Scientist: The target is a bacterial YdhG-like domain-containing protein: MTGTKTRSPPAAARARAGTTAAREAPKKAARPVTARAGSEDAAVRIDRLIAGLADWRGATLAGIRRVIREVEPGVIEEWKWMGTPVWSHGGMVALANAHKDKVKLTFFHGARLRDPHGLFNAGLGGNRWRAIDFRQGDAVDTQALRALLREAIDYNATHAVPGSRGSRR

The starting nanobody, numbered sequentially like the target, is: QVQLQESGGGLVQAGGSLRLSCAASGSTDRIYIMGWYRQAPGKQREFVAISFDESTKYAGSVKGRFTISRDNAKNTVYLQMNSLEPEDTAVYYCNVLENVNEYWGQGTQVTVSA

Predicted starting complex, target first:
Amino acid sequence: MTGTKTRSPPAAARARAGTTAAREAPKKAARPVTARAGSEDAAVRIDRLIAGLADWRGATLAGIRRVIREVEPGVIEEWKWMGTPVWSHGGMVALANAHKDKVKLTFFHGARLRDPHGLFNAGLGGNRWRAIDFRQGDAVDTQALRALLREAIDYNATHAVPGSRGSRR
Amino acid sequence: QVQLQESGGGLVQAGGSLRLSCAASGSTDRIYIMGWYRQAPGKQREFVAISFDESTKYAGSVKGRFTISRDNAKNTVYLQMNSLEPEDTAVYYCNVLENVNEYWGQGTQVTVSA
């Protein structure tokens, strides 16, 4: 039995893996806290989610993740709401869900973005969130997606409230 | 700010059912995610169920027995809990995400006796 001990459900993965790096309890030490302090396990869980999708949705989600990380190498990966990858930089940028017939990439501030290539095709009636539904056979327009992600990250940079840690509780 | 009021908890015999409700008030933006967590005595808080967009997710231990639903007109989320077991005894907390802000209820006690 080796290395495929599936960890369902990870008992410790909770709201604690939230948005704020471990600035509250620098228990051990003065060594630098990496940008991933609150998200250390998130990347592994996202890897496993993608690997567990043994069809077109896995490839699509992997491609989306790759584009996000290329646009902003400092992006923080989070694992929220019991199985939802979230990407943050100066605040939450996007989340993704693999549904039975689509992969949905949701932008938390999508309604505030220009979306010059018209990528948003879901959530269009909402006040803030917008989404891109990718279905089987859809090409991921990587250049357009990079532009939209840059807009979203830039939006957070000019509208972010630093340390929204208080909202956590 | 968003205020959450849970209700519907109580004492029930094993095999019974309860329906929890959580009404959100004071919202100035759309509430995109609503869900339920629980905390048993001496245990860490754990995920139970979540509803967002077109999707629901459940903890493995409750799948098939619990059903989450929501009424967006009332900003209210429900948890129908059937076939309750003593291991379901916990304080159940409502959790919502309004845009990027997360809110928690004060909790409602569910006690399942053998």

Colleague: All structures and binding effects here are computed, not measured.

Scientist: The binder's Tyr32, in CDR1, lies against target Trp129 and hydrogen-bonds to the backbone of Arg128 and Trp129. How does Tyr32Trp stack up against the starting design?

Colleague: Far behind in predicted binding. No reliable pose emerges, perhaps because the larger ring doesn't fit beside that loop.

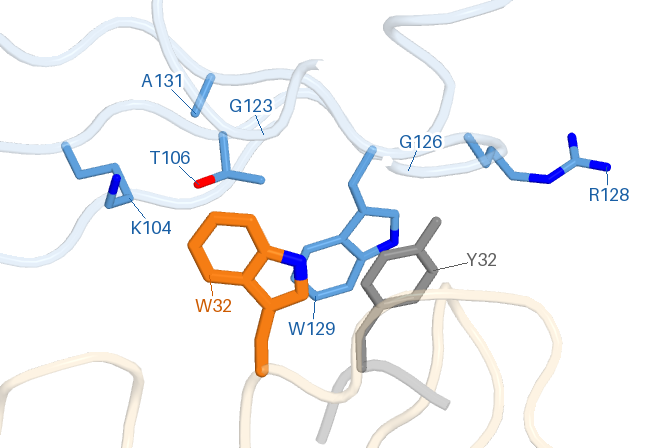
Tyr32Trp near target Arg128 and Trp129, with the old side chain gray, the new one orange and target residues blue. In every panel, a dashed line is a polar contact in that particular model; the description keeps to bonds found in a majority of the models.

Scientist: Binder Ile33 and CDR3's Leu97 both touch target Trp81 and Trp129. What does Ile33Asp with Leu97Trp do?

Colleague: It severely impairs predicted binding, leaving no dependable pose. Either charge or extra bulk could spoil this hydrophobic contact.

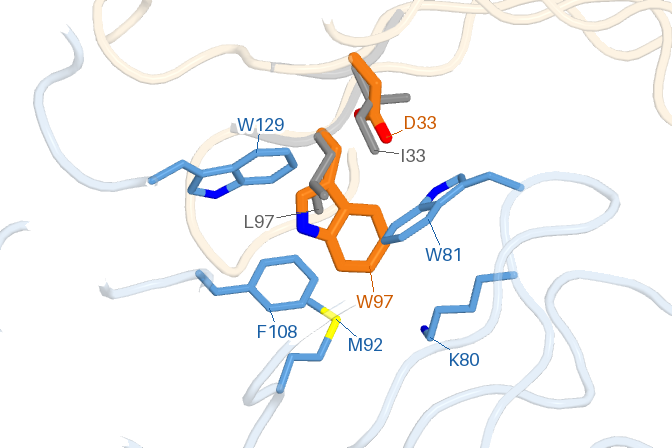
Ile33Asp and Leu97Trp overlaid on the parent's pose, near target Trp81 and Trp129.

Scientist: CDR2's Phe52 rests on target Asn97. What is expected from Phe52Tyr together with Tyr32Phe, at the residue bonding to the Arg128–Trp129 backbone?

Colleague: Greatly diminished binding is expected, with no convincing pose. One ring gains a hydroxyl and the other loses one; either could be responsible.

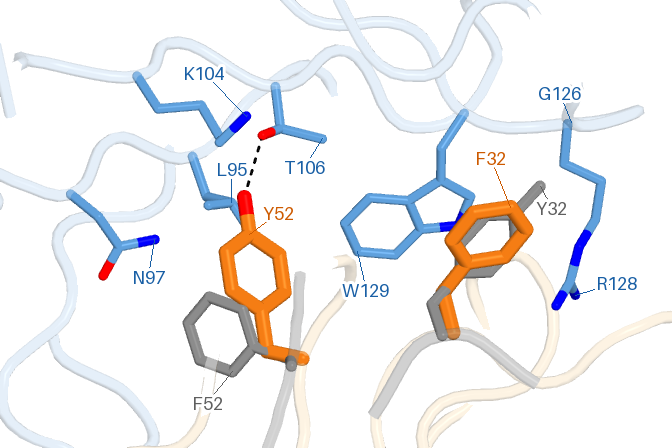
Phe52Tyr and Tyr32Phe near target Asn97, Arg128 and Trp129.

Scientist: Asn95 in CDR3 only grazes target Trp81. Does Asn95Tyr disrupt association?

Colleague: No, it is predicted to promote association, and this mutant becomes the parent. Tyr95 packs against Trp81 and hydrogen-bonds to it, while a shifted pose brings binder Phe52 onto target Trp129. The ring probably fills space that asparagine leaves empty.

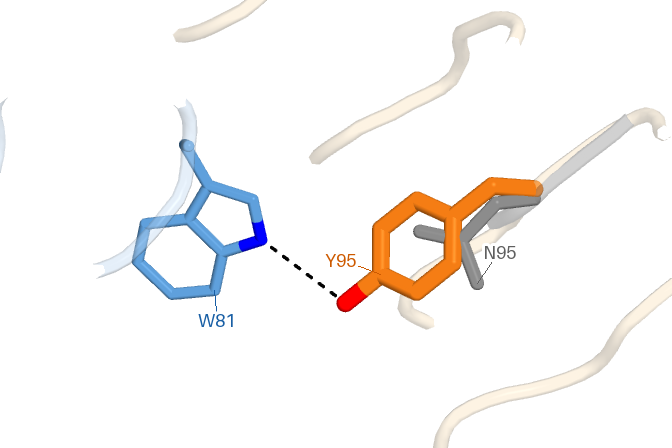
Asn95Tyr beside target Trp81, with the old binder overlaid on the new pose.

Scientist: CDR1's Asp29 forms a salt bridge with target Arg128. How does Asp29Phe compare with the parent?

Colleague: Roughly level in predicted binding, so Asp29 stays. Phe29 lies against Arg128 instead. As the pose shifts, binder Glu102 reaches target Met92, but Asp53 and Glu54 lose their contacts with target Lys104 and Lys102. The gains and losses may cancel.

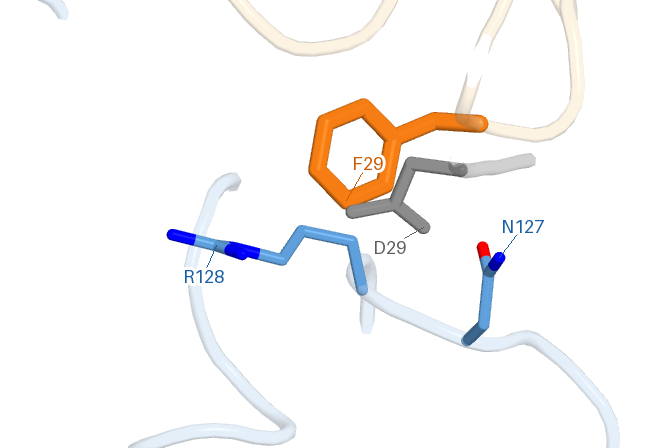
Asp29Phe near target Asn127 and Arg128.

Scientist: Our Tyr95 has both packing and a hydrogen bond with target Trp81. What does Tyr95Trp do?

Colleague: It leaves predicted binding about unchanged, and we keep tyrosine. Trp95 retains the packing without the bond, suggesting that an aromatic ring matters most. The pose also adjusts, adding a bond from binder Tyr32 to Arg128's backbone and an Asp53 salt bridge to target Lys104.

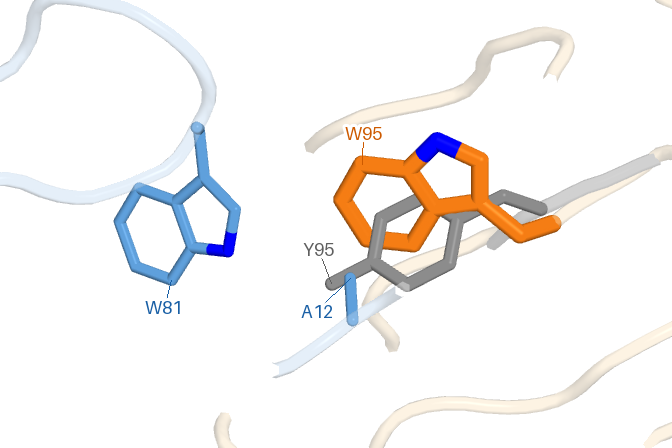
Tyr95Trp beside target Trp81, with the old binder overlaid on the new pose.

Scientist: In the parent, CDR3's Glu102 pairs with target Lys80. Briefly, what should Glu102Leu do?

Colleague: It is expected to diminish binding sharply, and no trustworthy pose remains. Leucine cannot form that salt bridge, which probably helps anchor the loop.

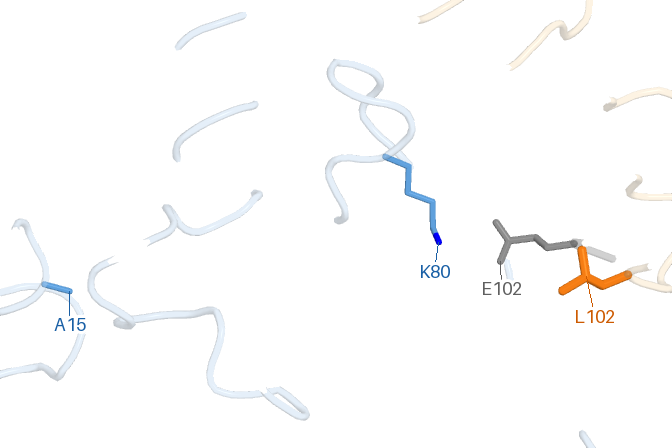
Glu102Leu near target Lys80.

Scientist: Lys57 in CDR2 hydrogen-bonds to target Thr84. Does Lys57Arg disrupt association?

Colleague: No, modelled association improves, making this the new parent. Arg57 keeps the Thr84 bond, adds others to target Asn97 and Trp81's backbone, and rests on Gly83. Its guanidinium group can reach several acceptors at once, which likely outweighs binder Asp53 slipping off target Lys104 as the pose shifts.

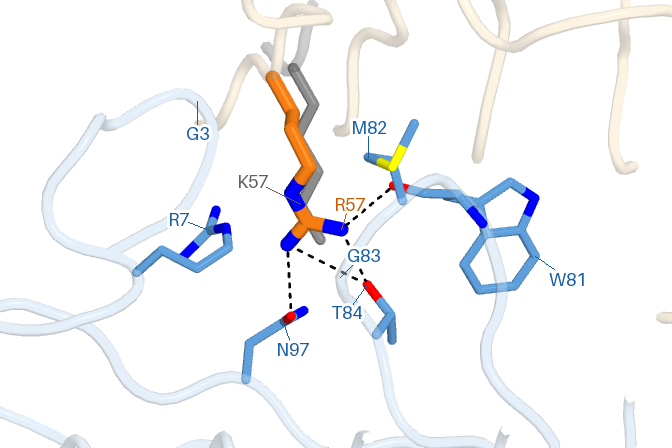
Lys57Arg near target Trp81, Gly83, Thr84 and Asn97.

Scientist: Binder Ile33 now sits against target Trp81. Where does Ile33Glu stand against the parent?

Colleague: Far behind in predicted binding, without a credible pose. Burying a carboxylate against tryptophan is probably costly, which would fit the earlier mutant containing Ile33Asp too.

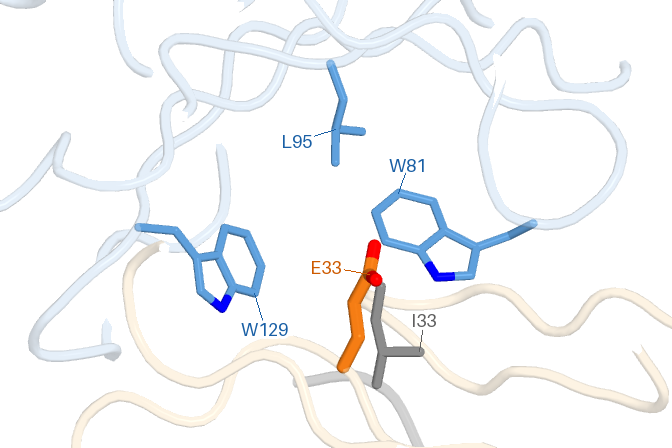
Ile33Glu near target Trp81, Leu95 and Trp129.

Scientist: Our Phe52 just brushes target Thr84 and Asn97, while Tyr95 packs and bonds with Trp81. What does Phe52Asp with Tyr95Ile do?

Colleague: It impairs predicted binding. Asp52 hardly reaches target Asn97 and His99, and Ile95 only skims Trp81. In the shifted pose, binder Tyr32 trades its Trp129 backbone bond for one to Asn97, Glu102 gains packing and a bond with Trp81, and Arg57 loses Gly83 and Asn97. Losing either aromatic ring could explain the decline.

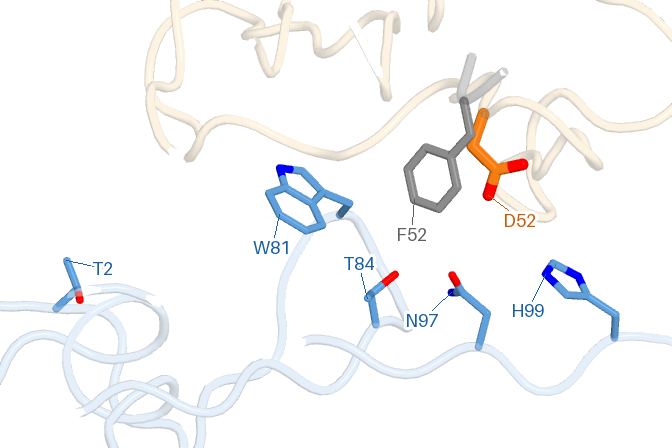
Phe52Asp near target Thr84, Asn97 and His99.

Scientist: Binder Tyr32 touches target Trp129 and bonds to its backbone, and Tyr95 holds Trp81. What is expected of Tyr32Asp with Tyr95Asp?

Colleague: Much weaker binding is expected. Asp32 still touches Trp129, but Asp95 makes no lasting target contact. The pose moves, giving binder Asn99 a bond to Trp129 but breaking Glu102's bridge to target Lys80. Uncovering Trp81 may contribute, though the mutations' effects can't be separated.

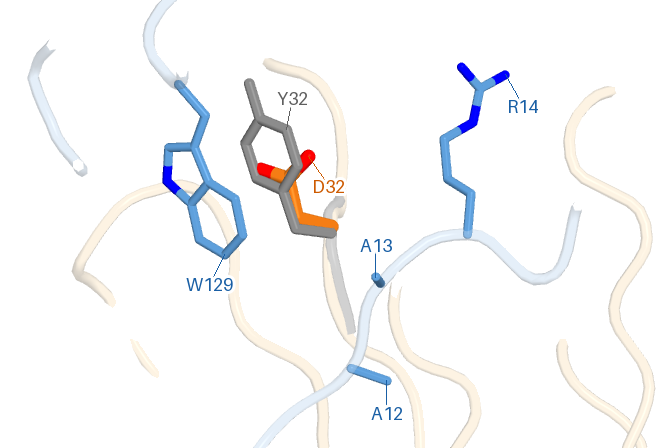
Tyr32Asp near target Trp129, with the old binder overlaid on the new pose.

Scientist: Does Tyr95Arg, replacing the ring bonded to target Trp81, disrupt association?

Colleague: Yes, severely in the prediction, with no well-defined pose. A flexible, charged chain probably substitutes poorly for the ring, and target Lys80 nearby may repel it.

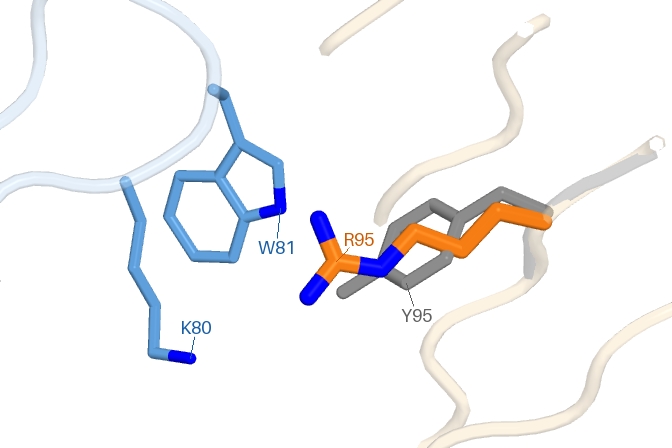
Tyr95Arg overlaid on the parent's pose, near target Lys80 and Trp81.

Scientist: Back to our Ile33, against target Trp81. How does Ile33Pro stack up?

Colleague: Behind the parent in predicted binding. Pro33 still touches Trp81, but the binder adopts a different pose. That contact doesn't explain the loss; proline's constrained backbone may reshape CDR1.

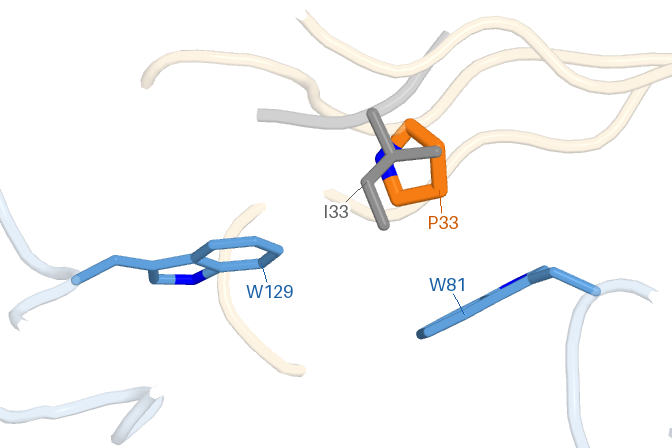
Ile33Pro near target Trp81 and Trp129.

Scientist: CDR3's Asn99 leans on target Arg128, and Tyr32 has its packing and backbone bond with Trp129. What does Tyr32Asn with Asn99Gly do?

Colleague: It enhances predicted binding, and both mutations enter the parent. The pose shifts, Asn32 packs against Trp129, and Gly99's backbone hydrogen-bonds to that tryptophan. Glycine may let the loop settle closer, though neither mutation can be credited alone. Tyr32's backbone bond appears dispensable in this combination.

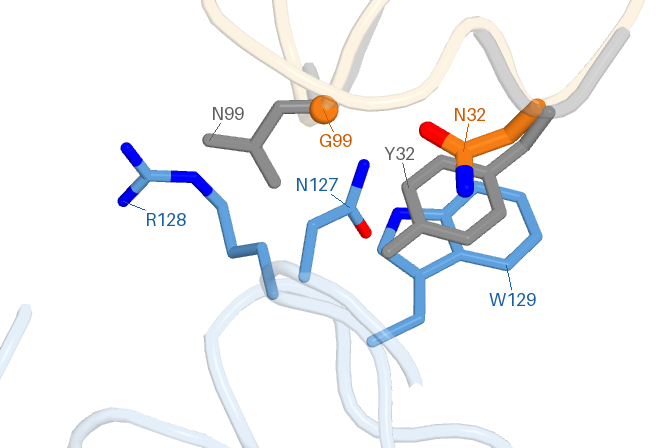
Tyr32Asn and Asn99Gly near target Arg128 and Trp129, with the old binder overlaid on the new pose.

Scientist: Our Arg57 contacts target Trp81, Gly83, Thr84 and Asn97, and CDR3's Val100 nestles against Met92, Phe108 and His109. What should Arg57Met with Val100Ser do?

Colleague: A steep drop in binding is expected, and no pose is dependable. Methionine cannot reproduce arginine's hydrogen bonds, and serine offers less hydrophobic surface than valine. Either might account for it.

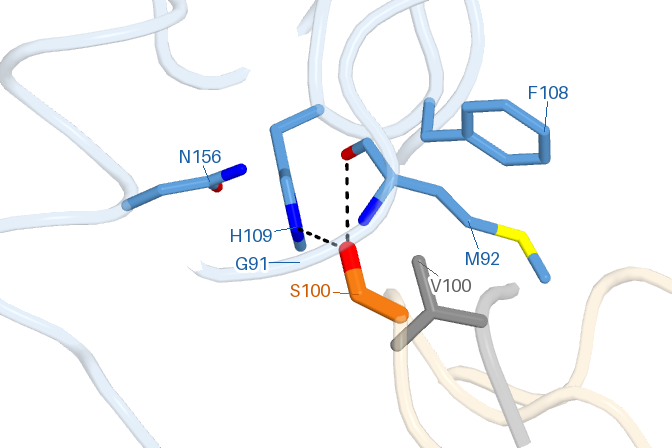
Val100Ser near target Met92, Phe108 and His109.

Scientist: CDR2's Glu54 forms salt bridges with target Lys102 and Lys104. Does Glu54Leu disrupt association when paired with Arg57Ile, at the residue bonding to Trp81, Thr84 and Asn97?

Colleague: Yes, a large disruption is predicted, with no reliable pose. Both mutations put hydrocarbon where polar partners await, a plausible cause, though their shares are unknown.

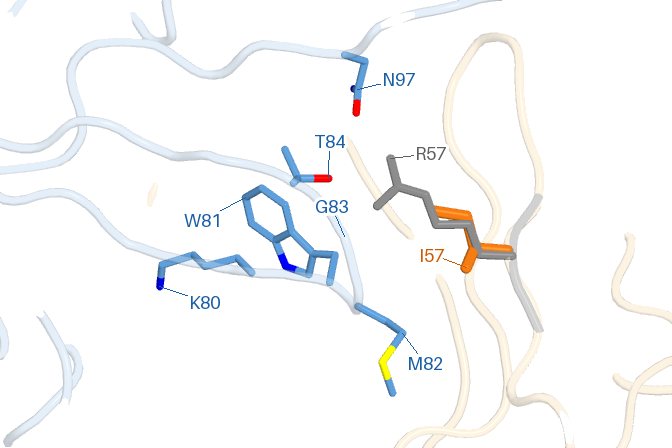
Arg57Ile overlaid on the parent's pose, near target Trp81, Thr84 and Asn97.

Scientist: Which design is best overall?

Colleague: The one carrying Tyr32Asn, Lys57Arg, Asn95Tyr and Asn99Gly. It is predicted to bind far better than the start, with a confidently modelled interface. Its sequence is: QVQLQESGGGLVQAGGSLRLSCAASGSTDRINIMGWYRQAPGKQREFVAISFDESTRYAGSVKGRFTISRDNAKNTVYLQMNSLEPEDTAVYYCYVLEGVNEYWGQGTQVTVSA

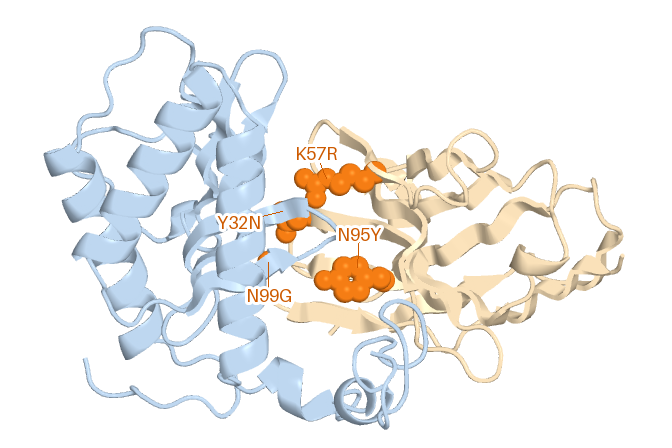
The final complex, with the target pale blue, the binder pale orange and side chains that differ from the start as orange spheres.

Scientist: So what does this target want from a binder?

Colleague: The predictions favor covering its Trp81 and Trp129 with hydrophobic side chains: the binder's Ile33, Ile50, Phe52 and Leu97, plus tyrosine or tryptophan at 95. Asn32 and Gly99 suit the Trp129 loop as a pair. Binder Val100 covers target Met92, Phe108 and His109, and framework Phe47 covers Met82.

Around that core, they favor arginine at binder position 57 for its hydrogen bonds, and acidic residues facing lysines: Glu102 toward target Lys80, and Glu54 toward target Lys102 and Lys104. Position 29 accepts aspartate or phenylalanine.

They argue against charge at binder positions 33 and 95, proline at 33, tryptophan at 32 and leucine at 102. Hydrophobic replacements at 54 and 57 also look risky, though that evidence comes only from double mutants.